Q: What stands out at this site on the target, an ABC-type quaternary amine transporter?

A: A loop phenylalanine, with leucines and charged helix residues nearby. The binder is a nanobody, numbered sequentially like the target rather than by an antibody scheme. All structures and binding changes here are computed predictions, not observations.

Q: These are the starting sequences.

Target: MIAVENVSKTYGGQTALAATSLDFAEGKTTVLIGPSGCGKSTLLRIIVGLITPDAGRVALDGQEMTPASAERLRHGIGYVIQDGGLFPHLTAERNVTLLARFLGRPNGEMEGRVKELADLVQLPRESLARFPANLSGGQRQRVGLMRALMLDPKLLLLDEPLGALDPITRYELQTQLKEIFERLGKTVILVTHDMGEAAYFATGEIVLMQSGKIVQRGSLDDLLERPAQPYVSQFIRAQRSPLADVPEVPSA

Nanobody: QVQLQESGGGLVQAGGSLRLSCAASGNISSLKFMGWYRQAPGKERELVASIIAGIEIGYADSVKGRFTISRDNAKNTVYLQMNSLKPEDTAVYYCAAAVSLLGPSPGFREGDMNYWGQGTQVTVSS

This is the structural model for those sequences.
Amino acid sequence: MIAVENVSKTYGGQTALAATSLDFAEGKTTVLIGPSGCGKSTLLRIIVGLITPDAGRVALDGQEMTPASAERLRHGIGYVIQDGGLFPHLTAERNVTLLARFLGRPNGEMEGRVKELADLVQLPRESLARFPANLSGGQRQRVGLMRALMLDPKLLLLDEPLGALDPITRYELQTQLKEIFERLGKTVILVTHDMGEAAYFATGEIVLMQSGKIVQRGSLDDLLERPAQPYVSQFIRAQRSPLADVPEVPSA
Amino acid sequence: QVQLQESGGGLVQAGGSLRLSCAASGNISSLKFMGWYRQAPGKERELVASIIAGIEIGYADSVKGRFTISRDNAKNTVYLQMNSLKPEDTAVYYCAAAVSLLGPSPGFREGDMNYWGQGTQVTVSS
């Protein structure tokens, strides 16, 4: 269970996130959507404890996220960023195991977990010895997902996980991510600016943000058929793909 | 809350050497990463050398065997010894540090528990 209670953040007099309260359905994917600068990445960074809010609090399983507790609590959070966020001078395997090695986990435990995760994300085992420069964008993102899952976290946070990928690779990884989320039953918070991704991934609520505030939350139907204000419809129309009606290929 | 100050840049002829220093001050006990990045005109910032968790040392392929990163914990200073310099090494060199092992992403920003120095110019003349 994660609780966000009245959190806010201001940078140099500019509000990045106005006082925000959110709850996230356990075992579901909640999607945060909105334009660049709307506060969704700031909120994610507050939740993972990388940014201390100016007011309010975050709790993970009843434990408050503070500067003193953040390092420990982050072990229960998997964080995936755009294009993997990998250290370029470490191999894929050393990127995946970095935190576990820092924590002193046994080599045998790490080796077994890496094999399990490589199978899960469908990364060829030979790719583990490669450096990020010798991986495709999709492979780097899969390595980033393995890194995020290494300590078997209860919560996954994904910040624009598909944003740097070509359309075909994006479609392939999108399908795999959904299958992985369903298979693992993790609580997921996914940040995107793409309404198609929101529609595809959300099994909990879609939360539309603008200018540091929640504009509307609910199902896709709520946003489409019962917009809380004209901006909701404007945002959705601005995001529509001309090919939005192309049927999806069933996953294997 | 962490401040990084680079020094040691300058103009040098090809084949020469320079030693960059990055002094860290402030709340440095929690740093998990320290490293050197560089950015040539028109190119993205790239990681050149790093020390992760105090024991993982890594280098970009383009500098292996020529550059050496080291850390003096007593002075809270990280050094980059650059030998056999080439015109291709011309860039602004930035010291970077992080309190998290989530890994730096391209386009680091202040306030993400990642810290950057102001940069020091290294120019290698032919």

How do they meet?

A: That phenylalanine, the target's Phe87, touches the binder's Phe33, Ile52 and Pro104. The binder's Lys32 forms a salt bridge with the target's Glu71, as does its Glu56 with Arg94 and Arg101.

Q: What does L101R do in CDR3?

A: It ranks far lower. The binder's Leu101 rests against the target's Leu98 and Leu99, and with arginine no reliable pose emerges. A charge probably suits that greasy helix surface poorly. The start remains the working design.

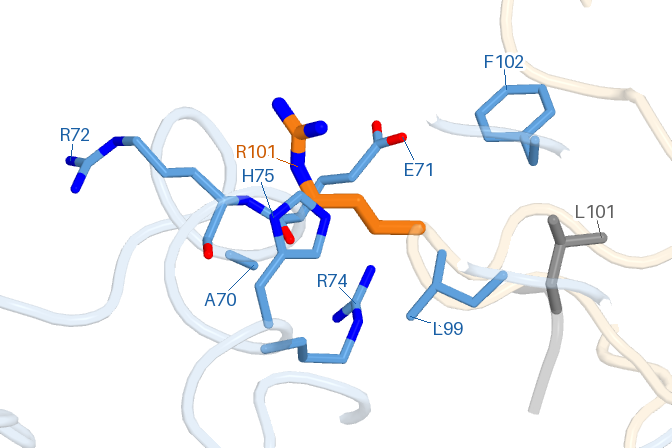
L101R laid onto the earlier pose near target Glu71, Arg74, Leu99 and Phe102, with the old side chain gray, the new orange and target residues blue. These views use one predicted model apiece and draw its polar contacts as dashes; the text follows the consensus of the predictions, so the two can differ.

Q: And E56K/L101Y, in CDR2 and CDR3?

A: This variant also ranks far lower, with no dependable pose. Lysine would face the target arginines that Glu56 pairs with, and tyrosine may crowd Leu101's spot. Either could be responsible.

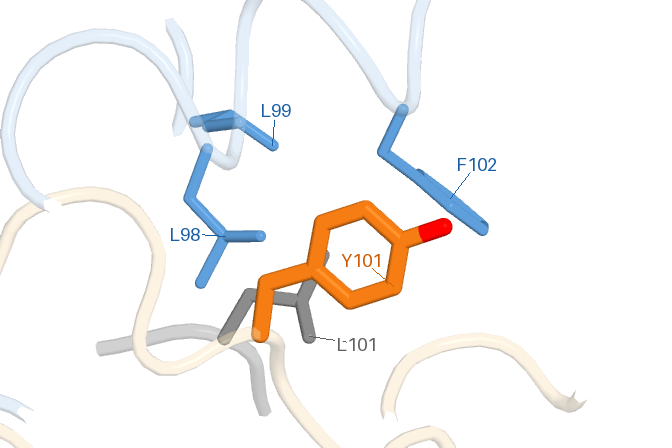
L101Y laid onto the earlier pose beside target Leu98, Leu99 and Phe102.

Q: What about F108G in CDR3?

A: It ranks higher and becomes the working design. Neither side chain touches the target consistently, though the binder's Glu56 now also leans against the target's Arg101. Glycine may let the loop settle differently, but the contacts leave the gain largely unexplained.

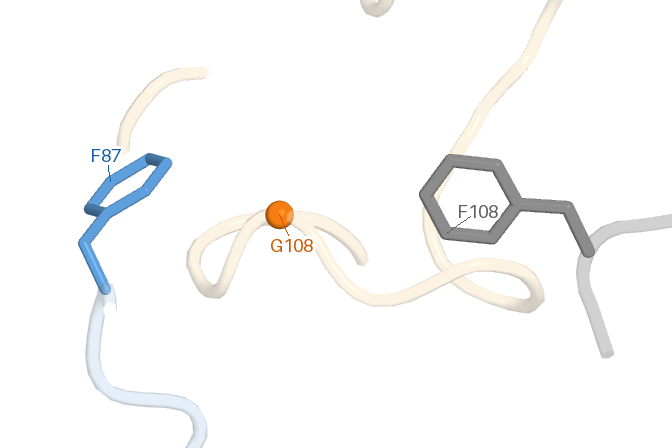
F108G near target Phe87, with the old binder laid onto the new pose.

Q: How does I52Y fare in CDR2?

A: Lower, so Ile52 stays. Both residues meet the target's Phe87, Leu90 and Leu98. Small contacts appear elsewhere, while Glu56 loses its new packing against Arg101. The larger, more polar ring may fit this hydrophobic patch less comfortably.

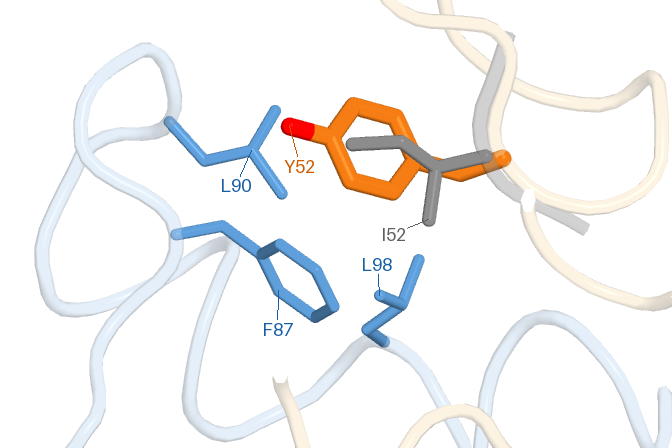
I52Y among target Phe87, Leu90 and Leu98.

Q: What happens with L101G/G107L, both in CDR3?

A: The ranking falls sharply, and the pose becomes uncertain. Glycine removes the side chain that reaches the target's Leu98 and Leu99. The binder's Gly107 has no lasting contact, but replacing it could distort the loop, so the blame cannot be assigned.

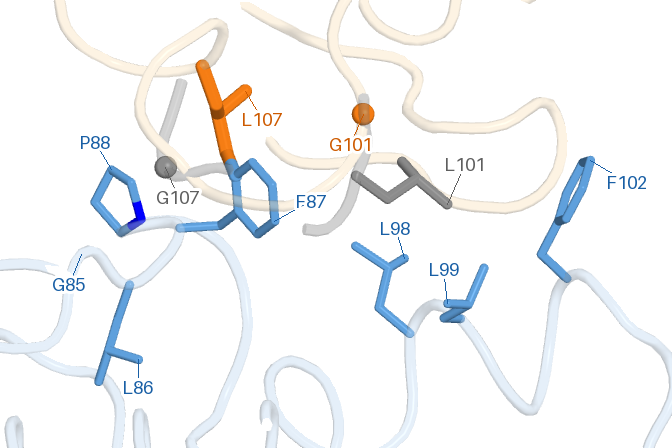
L101G/G107L with target Phe87, Pro88, Leu98 and Leu99.

Q: And G58A/P104L, in CDR2 and CDR3?

A: The pair ranks higher and is carried forward. Ala58 sits against the target's His89, which glycine only grazes. Leu104 reaches the target's Phe87, which Pro104 no longer holds steadily in the working design.

The pose also shifts. Glu56 loses its packing against Arg101, but the binder's Ala60 meets His89, its Leu47 makes a backbone hydrogen bond with His89, and its Ser100 hydrogen-bonds to the target's Arg74. Fuller coverage of the target's loop plausibly helps, though neither substitution is tested alone.

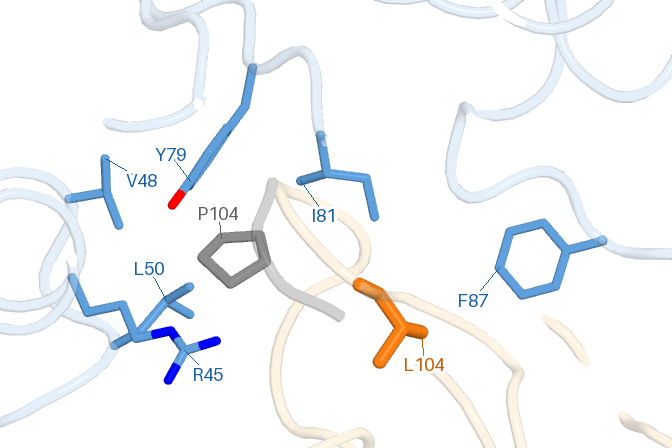
P104L with target Leu50, Tyr79, Ile81 and Phe87.

Q: What comes of M34L/A53L, in CDR1 and CDR2?

A: A higher ranking, and both join the working design. Ala53 touches only the target's Phe102, whereas leucine extends to Leu98 and Leu99 too. That added hydrophobic contact is a plausible cause. Position 34 makes no stable contact either way, but an effect within the nanobody cannot be excluded.

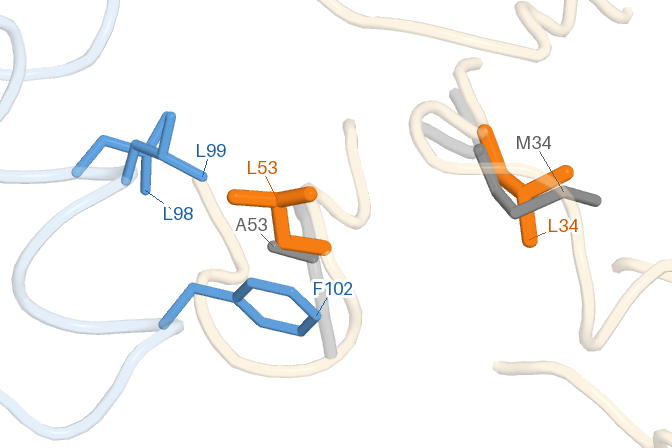
A53L/M34L with target Leu98, Leu99 and Phe102.

Q: How about G103I/P106F in CDR3?

A: It ranks about level and is not kept. Pro106 lies along the target's loop from Gly85 to Pro88, while phenylalanine goes to Leu50, Tyr79 and Ile81 instead. Position 103 trades a faint touch on Tyr79 and Ile81 for one on Phe87. Other contacts come and go, and the exchanges seem to cancel.

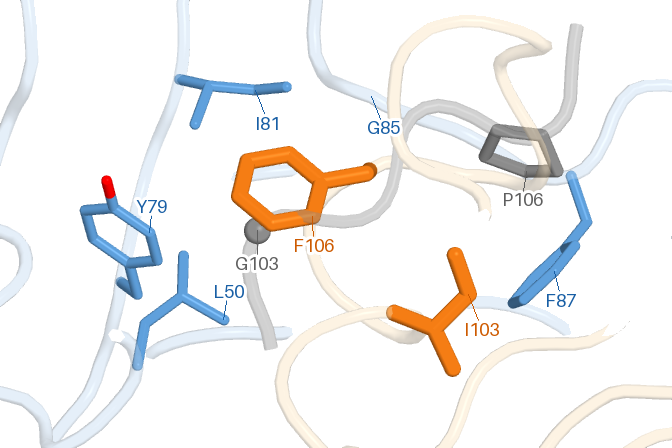
P106F/G103I near target Leu50, Tyr79, Ile81 and Phe87, with the old binder laid onto the new pose.

Q: What does I52L do in CDR2?

A: The ranking hardly moves, and isoleucine remains. Leucine keeps the target's Phe87 and Leu98 and adds Leu90, which Ile52 no longer reaches in the working design. Given the tyrosine result, a medium aliphatic side chain seems to suit this spot.

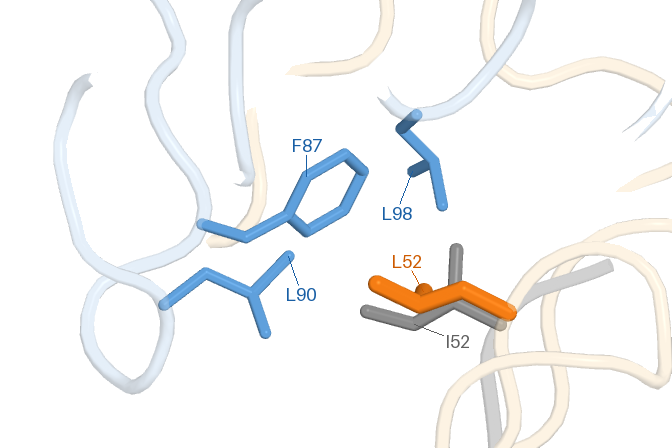
I52L among target Phe87, Leu90 and Leu98.

Q: And L102V in CDR3?

A: It ranks much the same, so Leu102 stays. Leucine touches the target's Val48, Arg74, Ile77 and Tyr79, and the shorter valine retains only Arg74 and Tyr79. The extra reach apparently matters little.

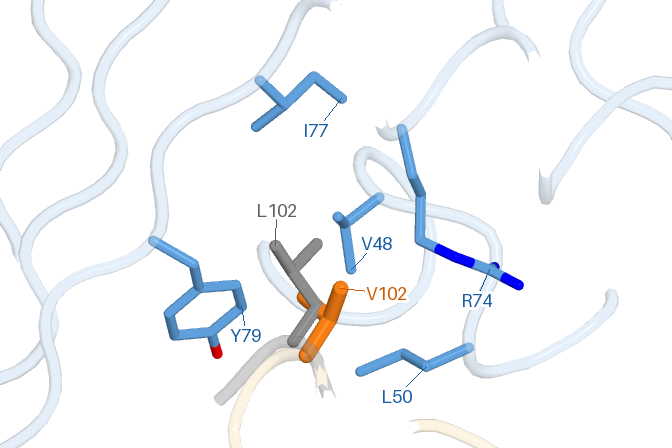
L102V with target Val48, Arg74, Ile77 and Tyr79.

Q: Where does K32Y/F33G in CDR1 land?

A: Far lower, without a trustworthy pose. Tyrosine cannot form Lys32's salt bridge with the target's Glu71, and glycine removes the ring that meets Phe87. The two losses cannot be separated.

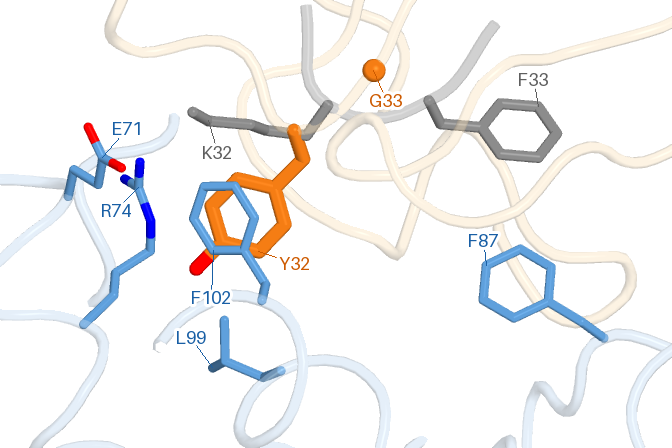
K32Y/F33G with target Glu71, Arg74 and Phe87.

Q: What about L102K/S105Y in CDR3?

A: This variant ranks lower and is set aside. Lysine keeps the target's Arg74 and hydrogen-bonds to Ile77's backbone, but gives up packing against Val48, Ile77 and Tyr79. Tyr105, like serine, only brushes the region around the target's Ile81 and Gly85. Losing Tyr79, which valine retains, or placing a positive charge beside Arg74 may hurt, although the tyrosine could contribute.

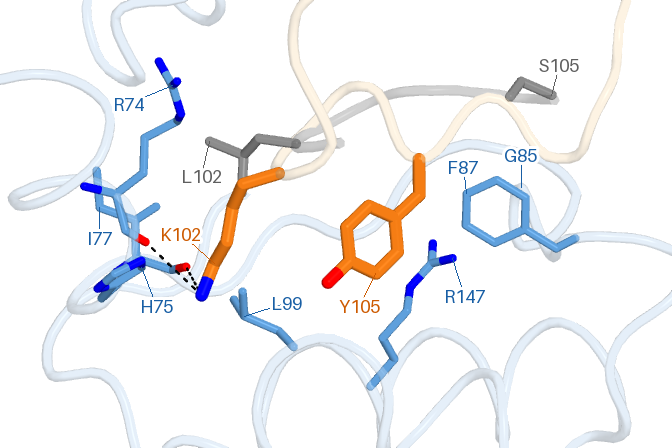
L102K/S105Y with target Arg74, Ile77, Gly85 and Arg147.

Q: And F33V/L101A, in CDR1 and CDR3?

A: It ranks below the working design. Val33 still meets the target's Phe87. Leu101 by now lies against Phe87 and Leu98, and alanine merely skims Phe87. The binder's Pro106 also loses the target's Leu86 and Phe87. Shrinking both side chains probably thins the hydrophobic center of the interface.

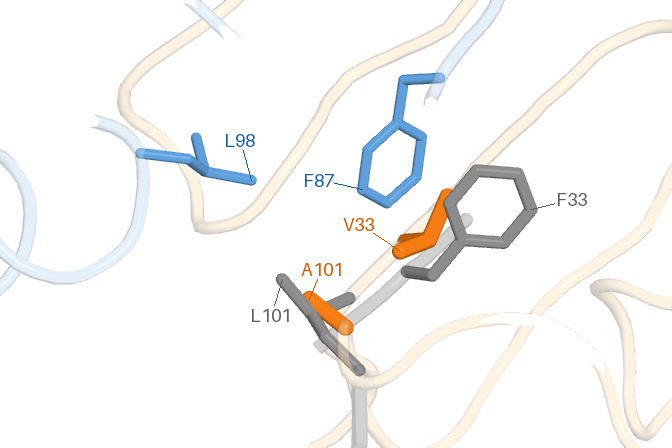
L101A/F33V beside target Phe87 and Leu98.

Q: How does Y59F/G103T do, in CDR2 and CDR3?

A: Lower, so neither is adopted. Position 59 scarcely reaches the target's His89 with either ring. Thr103 gains the target's Leu50, while the binder's Pro106 loses Phe87. That loss also occurs in the level-ranking G103I/P106F, so the contacts offer no clear explanation.

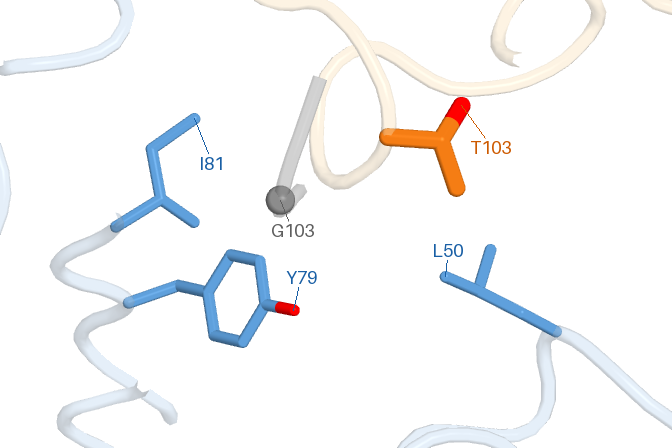
G103T near target Leu50, Tyr79 and Ile81.

Q: Which design is best overall?

A: The one carrying M34L/A53L/G58A/P104L/F108G. It ranks far higher than the start, and its interface is predicted with confidence.

Final nanobody: QVQLQESGGGLVQAGGSLRLSCAASGNISSLKFLGWYRQAPGKERELVASIILGIEIAYADSVKGRFTISRDNAKNTVYLQMNSLKPEDTAVYYCAAAVSLLGLSPGGREGDMNYWGQGTQVTVSS

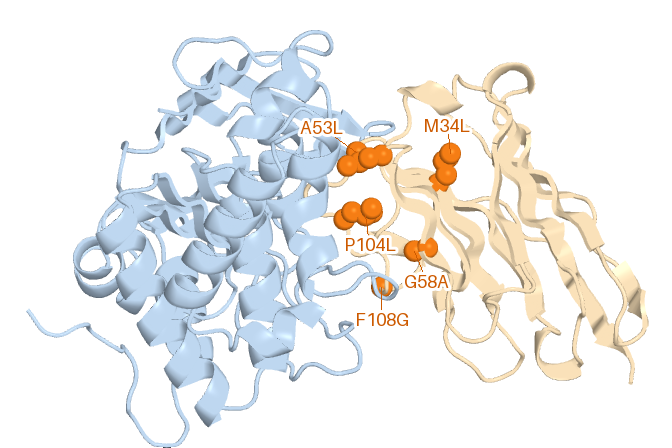
The final complex, with the target pale blue, the binder pale orange and side chains that differ from the start as orange spheres.

Q: What does this target want from a binder?

A: The predictions favor hydrophobic cover over the target's Phe87, Leu98, Leu99 and Phe102. On the binder, that means Phe33, isoleucine or leucine at 52, and leucines at 53, 101 and 104. Leucine or valine at 102 meets the target's Tyr79, and the binder's Leu47, Ala58 and Ala60 surround His89. Around this core, the binder's Lys32 pairs with Glu71, and its Glu56 with Arg94 and Arg101. Glycine is preferred to phenylalanine at 108.

The predictions disfavor arginine at 101 and tyrosine at 52. Evidence from paired substitutions also cautions, less firmly, against shrinking 33 or 101, removing either salt-bridging charge, and putting lysine at 102.